# Fitting a helical minibinder to a Sphingomonas amino acid transporter

A lone histidine sits on a strand beside a patch of alanine-rich helices, offering a ring that can both pack and hydrogen-bond. This site belongs to our target, an amino acid transporter from Sphingomonas, or possibly one domain of it.

Target sequence: MADLPVAHRDALAMVAGVLRAAAEPWWIIAGTAVALHARVPVAVDDIDVLIGMEDIRLLDAIPGIRVRARDNHLRFRSRFYAASTAGGVAIEYMGGFELCHAGHWEPVAPRSRVLLDIGGGLSIPVPDRAELAAMLARFGRAKDLARIALLSG

Starting binder: MVEELFDEARDIAVRFVKQYFKGKVSSKDLKEIIEAMAEVSEAYEKLPDDDKEFLKIMLDIFAKVAKKINDPEIDKLVEEVEKELEKKQ

Backbone model:
Amino acid sequence: MADLPVAHRDALAMVAGVLRAAAEPWWIIAGTAVALHARVPVAVDDIDVLIGMEDIRLLDAIPGIRVRARDNHLRFRSRFYAASTAGGVAIEYMGGFELCHAGHWEPVAPRSRVLLDIGGGLSIPVPDRAELAAMLARFGRAKDLARIALLSG
Amino acid sequence: MVEELFDEARDIAVRFVKQYFKGKVSSKDLKEIIEAMAEVSEAYEKLPDDDKEFLKIMLDIFAKVAKKINDPEIDKLVEEVEKELEKKQ
């Protein structure tokens, strides 16, 4: 079972419940996905959700959901971006998530999907370890790179 | 251009990391990424701060992998790159 704070597990359960009707694959990525794979306490503050553009309407069921115009980040963008808070845990939802590389925007779309147990009979989809590590290296922020080492454990 | 050189090194690093987690790592692969990073480090001072941070962190990770492989040639390359970066800070 994953070793996450109760508030984090409750937030993941809420997201999984809403996305149960999803027509396209979805994933938890970044820090929370690392924590689920590593099964150790990882400093996790946000939950990052990749969703399909067909499924963005499912998010209407999430209390306090705010669709947001994406900022002018040099390396990251989404066709759709929304945020919510559940039990003090920030959750970000990204549809059509892309990374800028060599002057071109490329999709961040996992090809693998692993279901990791978070207790209570509930599982959460994440990229496999190799794909998650490659994704973190592509993101390239200091916190992303530190998380690569945690996956090797 | 420095940006293009760094982007190439990042691509090699990403492929290496993926191969590492699949258990497909060799001394040749590690040498390739260290040499790519060495080339970028020659223009270290021209890199944006985020790219400088990427280079330093990834080199530390690859240095640890190099010790597990126990290849003195690669260890020496890593040391040379690390020393060059320290001179430019």

The 89-residue binder meets the site with helices 1 and 3. All structures and outcomes here are computed, so every statement about binding is a prediction and not a measurement. Each step makes one or more replacements in the incumbent, the best design so far, and is judged against it.

## Step 1: D11R/E53D

On helix 1, the binder's D11 packs against and hydrogen-bonds to that histidine, target H101. On helix 3, E53 grazes target A142. The modeled complex suggests that D11R/E53D tightens binding, and it becomes the incumbent.

R11 just brushes target E106, and D53 makes no lasting contact. Elsewhere, binder R10 now packs on target H101 and binder I61 on target I148. These new contacts may explain the gain, though neither replacement can claim it alone.

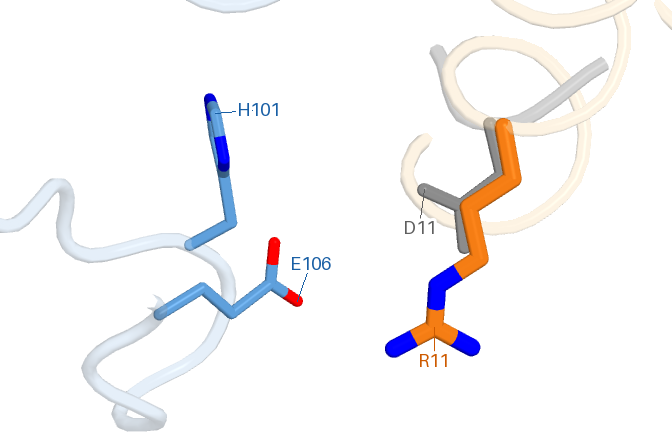
D11R near target H101 and E106, with the old side chain gray, the new one orange and target residues blue. In every panel, a dashed line is a polar contact in that particular model; a bond that most other predictions lack is treated as absent in the text.

## Step 2: V14I/F54Y

Binder V14 nestles against target A134, A137 and R138, while F54 covers target G140 and L145. The V14I/F54Y pair is predicted to reduce affinity sharply, so the incumbent stays.

The binder shifts, I14 loses target A134, and Y54 has no steady partner. Isoleucine's extra carbon may crowd a close fit, but the two effects are entangled.

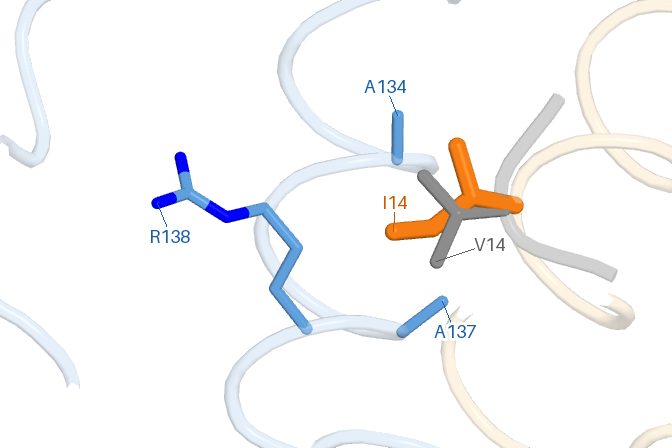
V14I with target A134, A137 and R138.

## Step 3: R11H/Y20K/F21N

Binder R11 and Y20 only skim target E106 and S152, respectively. F21 spans target R129, A130, A133, I148, L151 and S152. In this binder, R11H/Y20K/F21N is expected to weaken binding greatly, and the set is dropped.

The model finds no reliable placement. Putting a small polar amide where a broad hydrophobic ring sat is the likeliest of the possible causes.

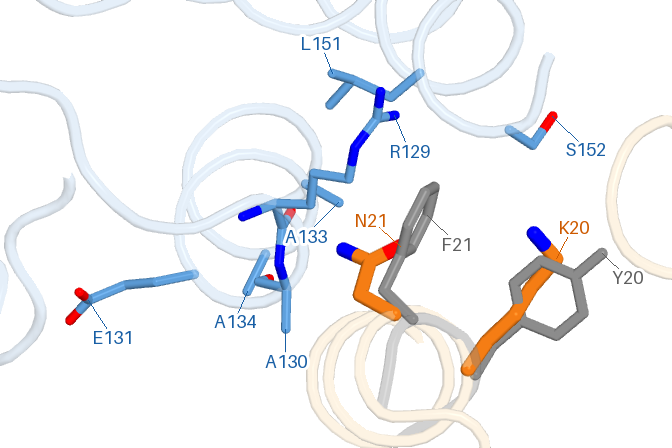
F21N and Y20K laid onto the earlier design's pose, by target R129, A130, A133, L151 and S152.

## Step 4: D7S/M58F

Binder D7 rests on target A102, and M58 on target L145. Modeling suggests that D7S/M58F loosens binding severely, and neither is kept.

No convincing complex emerges. A rigid ring may not fit where flexible methionine does, although the loss of aspartate could also matter.

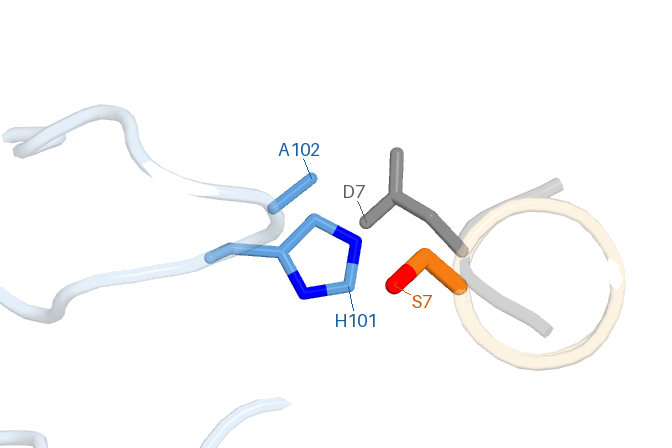
D7S beside target H101 and A102.

## Step 5: R10Y/I57A

Binder R10 packs on and hydrogen-bonds to target H101, and I57 lies against target A142 and L145. The R10Y/I57A combination lowers predicted affinity, leaving the incumbent in place.

Y10 packs on target H101 and R138 and hydrogen-bonds to the R138 backbone. But A57 no longer reaches target A142, binder M58 loses target L145, and binder D7 leaves target A102. Thinner packing along helix 3 probably outweighs anything the tyrosine adds.

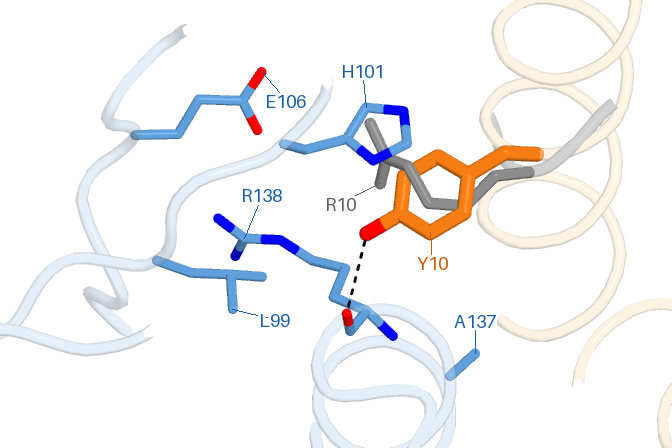
R10Y among target L99, H101, E106, A137 and R138.

## Step 6: F21L

Binder F21 bridges the target's R129–A133 stretch and its I148–S152 stretch. Here, F21L is predicted to cut binding drastically, so phenylalanine stays.

The variant has no dependable pose. Leucine is also hydrophobic, so this lone replacement suggests that the site needs the size and flat shape of the ring.

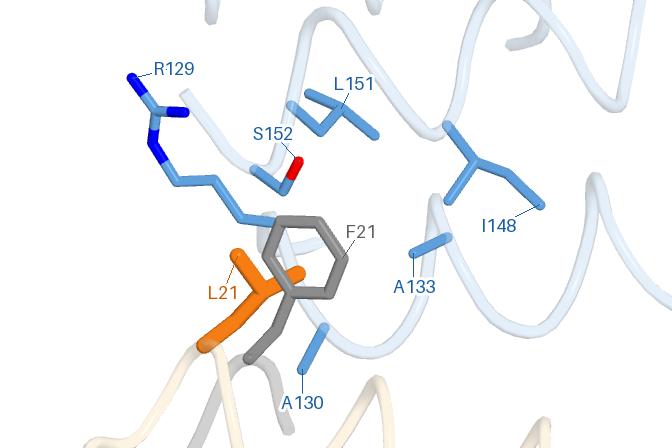
F21L with target R129, A130, A133, I148, L151 and S152.

## Step 7: K22T

Binder K22, on helix 1, leans on target A130. The model suggests that K22T leaves binding far weaker, and it is discarded.

The binder cannot be placed with confidence, which so modest a contact hardly explains. Threonine is shorter and branches close to the backbone, so it may also suit the helix less well.

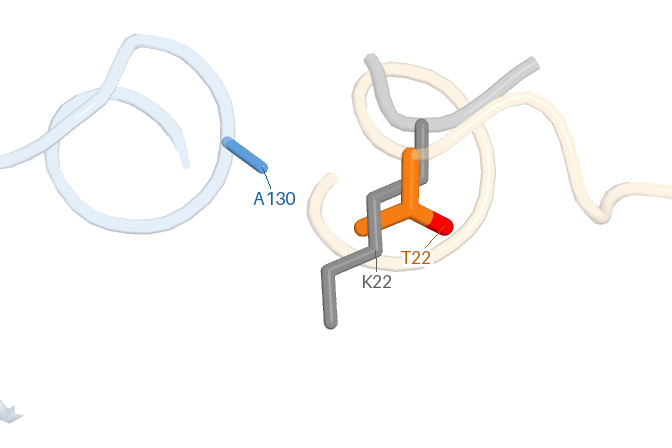
K22T next to target A130.

## Step 8: R11K/V17Q/I57R

Binder R11 grazes target E106, V17 sits on target A133, and I57 covers target A142 and L145. The R11K/V17Q/I57R set brings a steep fall in predicted affinity and is not retained.

No trustworthy arrangement appears. Glutamine and arginine both put polar groups against nonpolar target surface, a more plausible cause than the mild change at position 11.

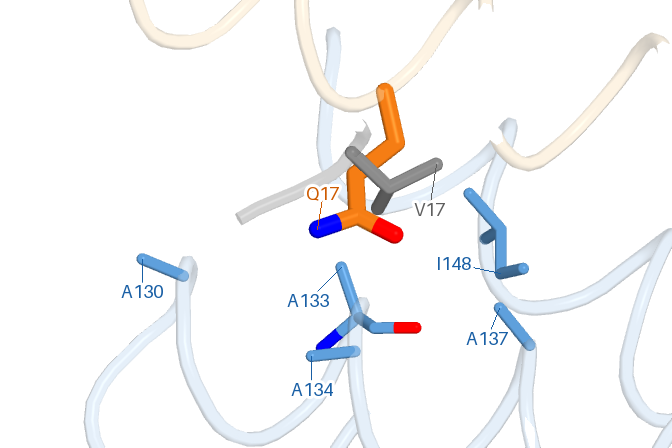
V17Q near target A130, A133, A134, A137 and I148.

## Step 9: R10Y/I61L/K83A

Binder R10 engages target H101, I61 touches target I148, and K83 on helix 4 has no steady target contact. In this binder, R10Y/I61L/K83A is predicted to boost binding, making it the new incumbent.

Y10 again packs on target H101 and R138 and bonds to the R138 backbone. L61 keeps target I148, which binder M58 now reaches too, while binder D7 slips off target A102. A83 stays uninvolved. Credit is shared, but the result points to I57A as the liability in step 5.

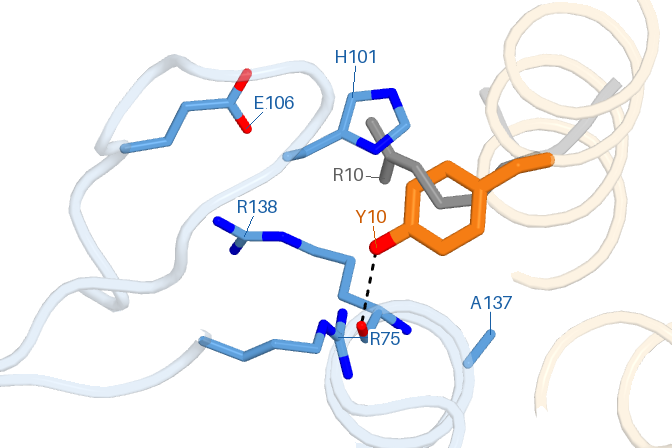
R10Y with target R75, H101, E106, A137 and R138.

## Step 10: I57V/L61R

Along helix 3, binder I57 meets target A142 and L145, and L61 meets target I148. The modeling suggests that I57V/L61R loosens binding dramatically, so the incumbent stands.

The model cannot settle on a complex. Valine trims the packing while arginine brings charge to a hydrophobic contact, and either could be costly.

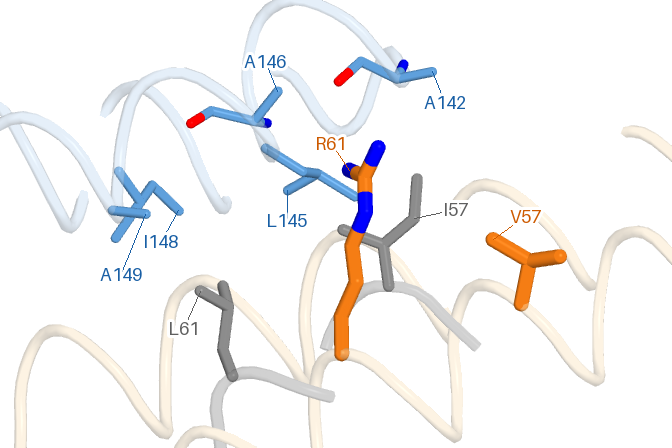
I57V and L61R laid onto the earlier design's pose, near target A142, L145 and I148.

## Step 11: D7T/V14F

Binder D7 now only brushes target H101 and A102, while V14 packs on target A137 and R138. The D7T/V14F pair is expected to reduce affinity heavily and is set aside.

No credible pose results. Together with step 2, this hints that position 14 has little room to grow, though neither step changes it alone.

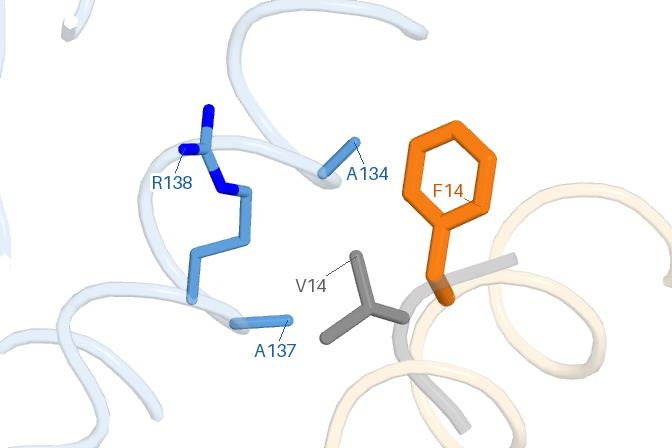
V14F with target A134, A137 and R138.

## Step 12: F54Y

In the incumbent, binder F54 packs on target L145. On this background, F54Y improves predicted binding and is carried forward.

Y54 packs on target G140 and L145 and hydrogen-bonds to the backbone of target A137. The added hydroxyl likely supplies a polar anchor while the ring keeps packing. That makes V14I the stronger suspect in step 2, although the background has changed since then.

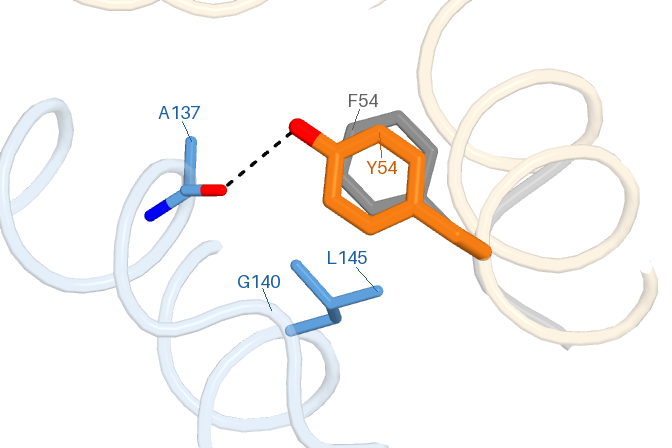
F54Y with target A137, G140 and L145.

## Step 13: K68L/L85K

Neither binder K68 on helix 3 nor L85 on helix 4 steadily touches the target. The calculation suggests that K68L/L85K greatly loosens binding, and both are rejected.

The binder's position becomes uncertain, and the contacts offer no explanation. Swapping charged and hydrophobic side chains might disturb its own fold.

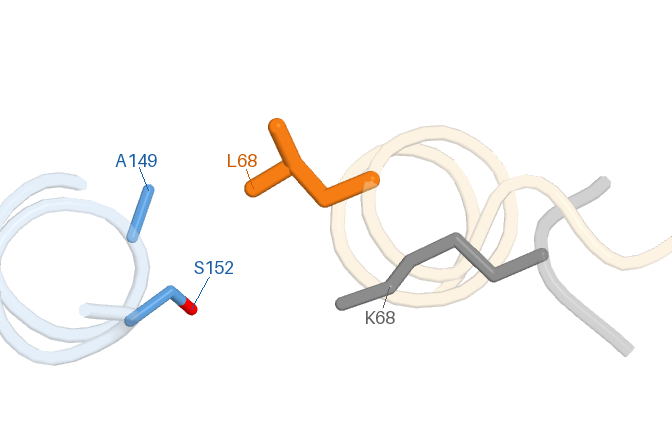
K68L laid onto the earlier design's pose, near target A149 and S152.

## Step 14: D51Q/D53E/I57A

Binder D51 and D53 have no lasting target partners, while I57 packs on target A142 and L145. The D51Q/D53E/I57A set reduces computed affinity, so the incumbent remains.

Q51 and E53 stay off the interface. A57 loses target A142, and binder M58 loses target I148. The echo of step 5 suggests that alanine is too small here.

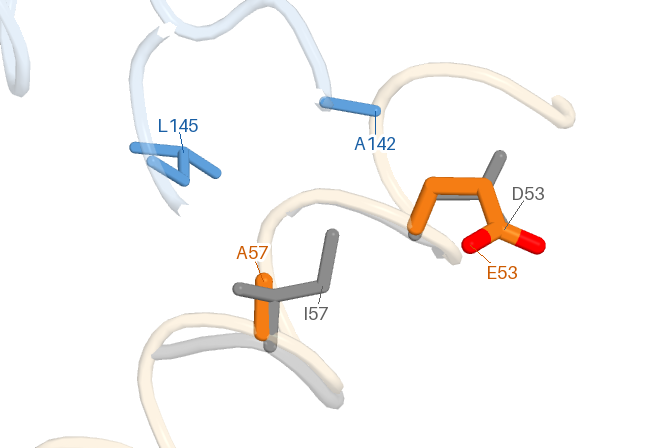
I57A and D53E with target A142 and L145.

## Step 15: Y20F/K68L

Binder Y20 lightly touches target S152, and K68 has no steady contact. In this design, Y20F/K68L is predicted to reduce binding by a wide margin and is not adopted.

The binder moves, neither new residue engages the target, and binder L61 loses target I148. K68L is shared with step 13, which makes it a suspect, but the mechanism is unclear.

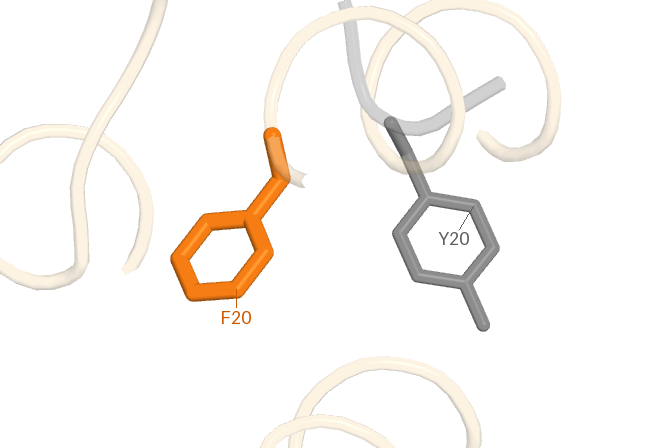
Y20F with the old binder laid onto the new pose, and no target residue close enough to draw.

## Step 16: Y10F/R11M

Binder Y10 packs on target H101 and R138 and bonds to the R138 backbone, while R11 has no regular partner. The modeled complex suggests that Y10F/R11M leaves binding about the same, so the incumbent is retained.

F10 keeps the packing without the hydrogen bond. M11 packs on target H101, and binder D7 on target H101 and A102. Either the bond is worth little or the added packing makes up for it.

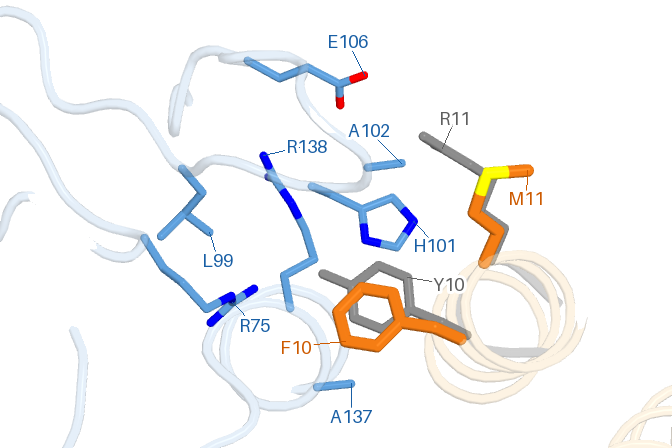
Y10F and R11M around target H101, A102, E106 and R138.

## Step 17: V17T/D53E/M58A

Binder V17 sits on target A133, D53 has no steady contact, and M58 covers target L145 and I148. The V17T/D53E/M58A combination is predicted to lower affinity steeply and is dropped.

No firm pose is found. Threonine brings a hydroxyl to a nonpolar contact and alanine removes most of methionine's reach, so both plausibly contribute.

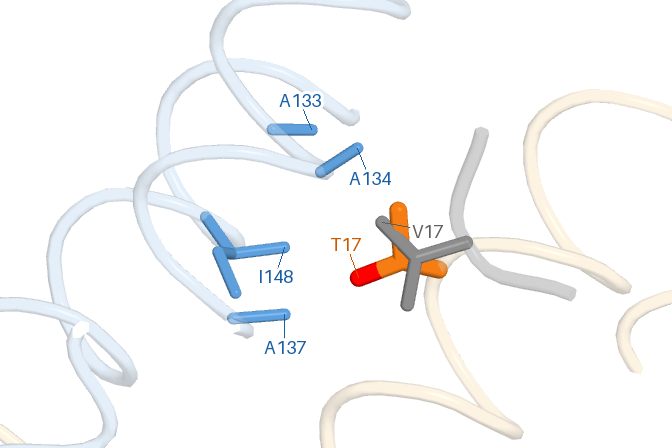
V17T near target A133, A134, A137 and I148.

## Step 18: D7I/V17A/L61Q

Binder D7 hydrogen-bonds to target H101, V17 packs on target A133, and L61 on target I148. Here, D7I/V17A/L61Q is expected to weaken binding severely, and the incumbent holds.

The prediction yields no reliable complex. Isoleucine cannot make aspartate's hydrogen bond, alanine offers less surface and glutamine is polar, so no single cause stands out.

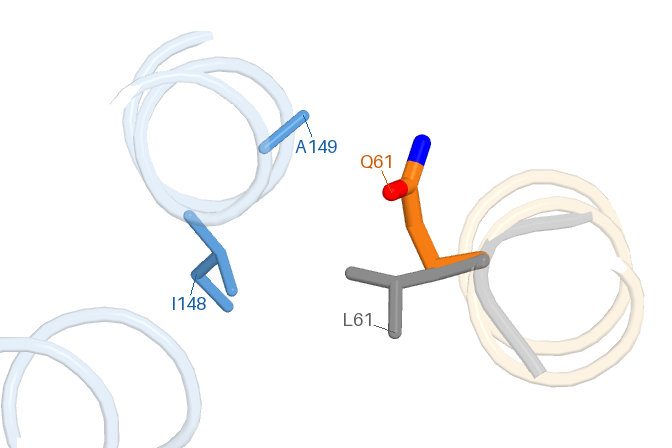
L61Q laid onto the earlier design's pose, beside target I148 and A149.

## What this target wants from a binder

The best design comes from step 12 and carries R10Y/D11R/E53D/F54Y/I61L/K83A. Its modeled interface is confident, and it is predicted to bind far better than the starting binder.

Final binder: MVEELFDEAYRIAVRFVKQYFKGKVSSKDLKEIIEAMAEVSEAYEKLPDDDKDYLKIMLDLFAKVAKKINDPEIDKLVEEVEAELEKKQ

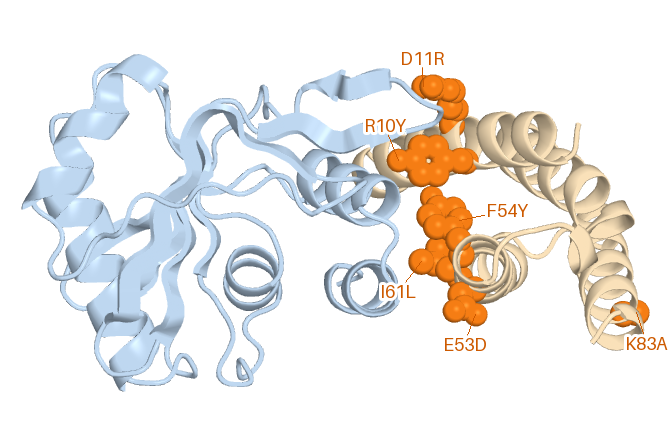
The final complex, with the target pale blue, the binder pale orange and side chains that differ from the start as orange spheres.

On binder helix 1, the predictions favor phenylalanine at 21, spanning the target from R129 to S152, and compact valines at 14 and 17 against target A133, A134 and A137. K18 and K22 lie over target A130, and even K22T alone is predicted to be costly. Near target H101, the favored designs keep D7 and place an aromatic ring at 10, with tyrosine or phenylalanine both plausible.

On helix 3, they favor tyrosine at 54, which reaches the target A137 backbone. Beyond it, hydrophobic I57, M58 and L61 cover target A142, L145 and I148.

The predictions argue against shrinking binder positions 21 or 57, enlarging 14, or putting polar groups at 17, 57 or 61. They also counsel care with residues that make no steady contact, such as K68. Apart from F21L, K22T and F54Y, these lessons rest on replacements made in groups and are correspondingly less certain.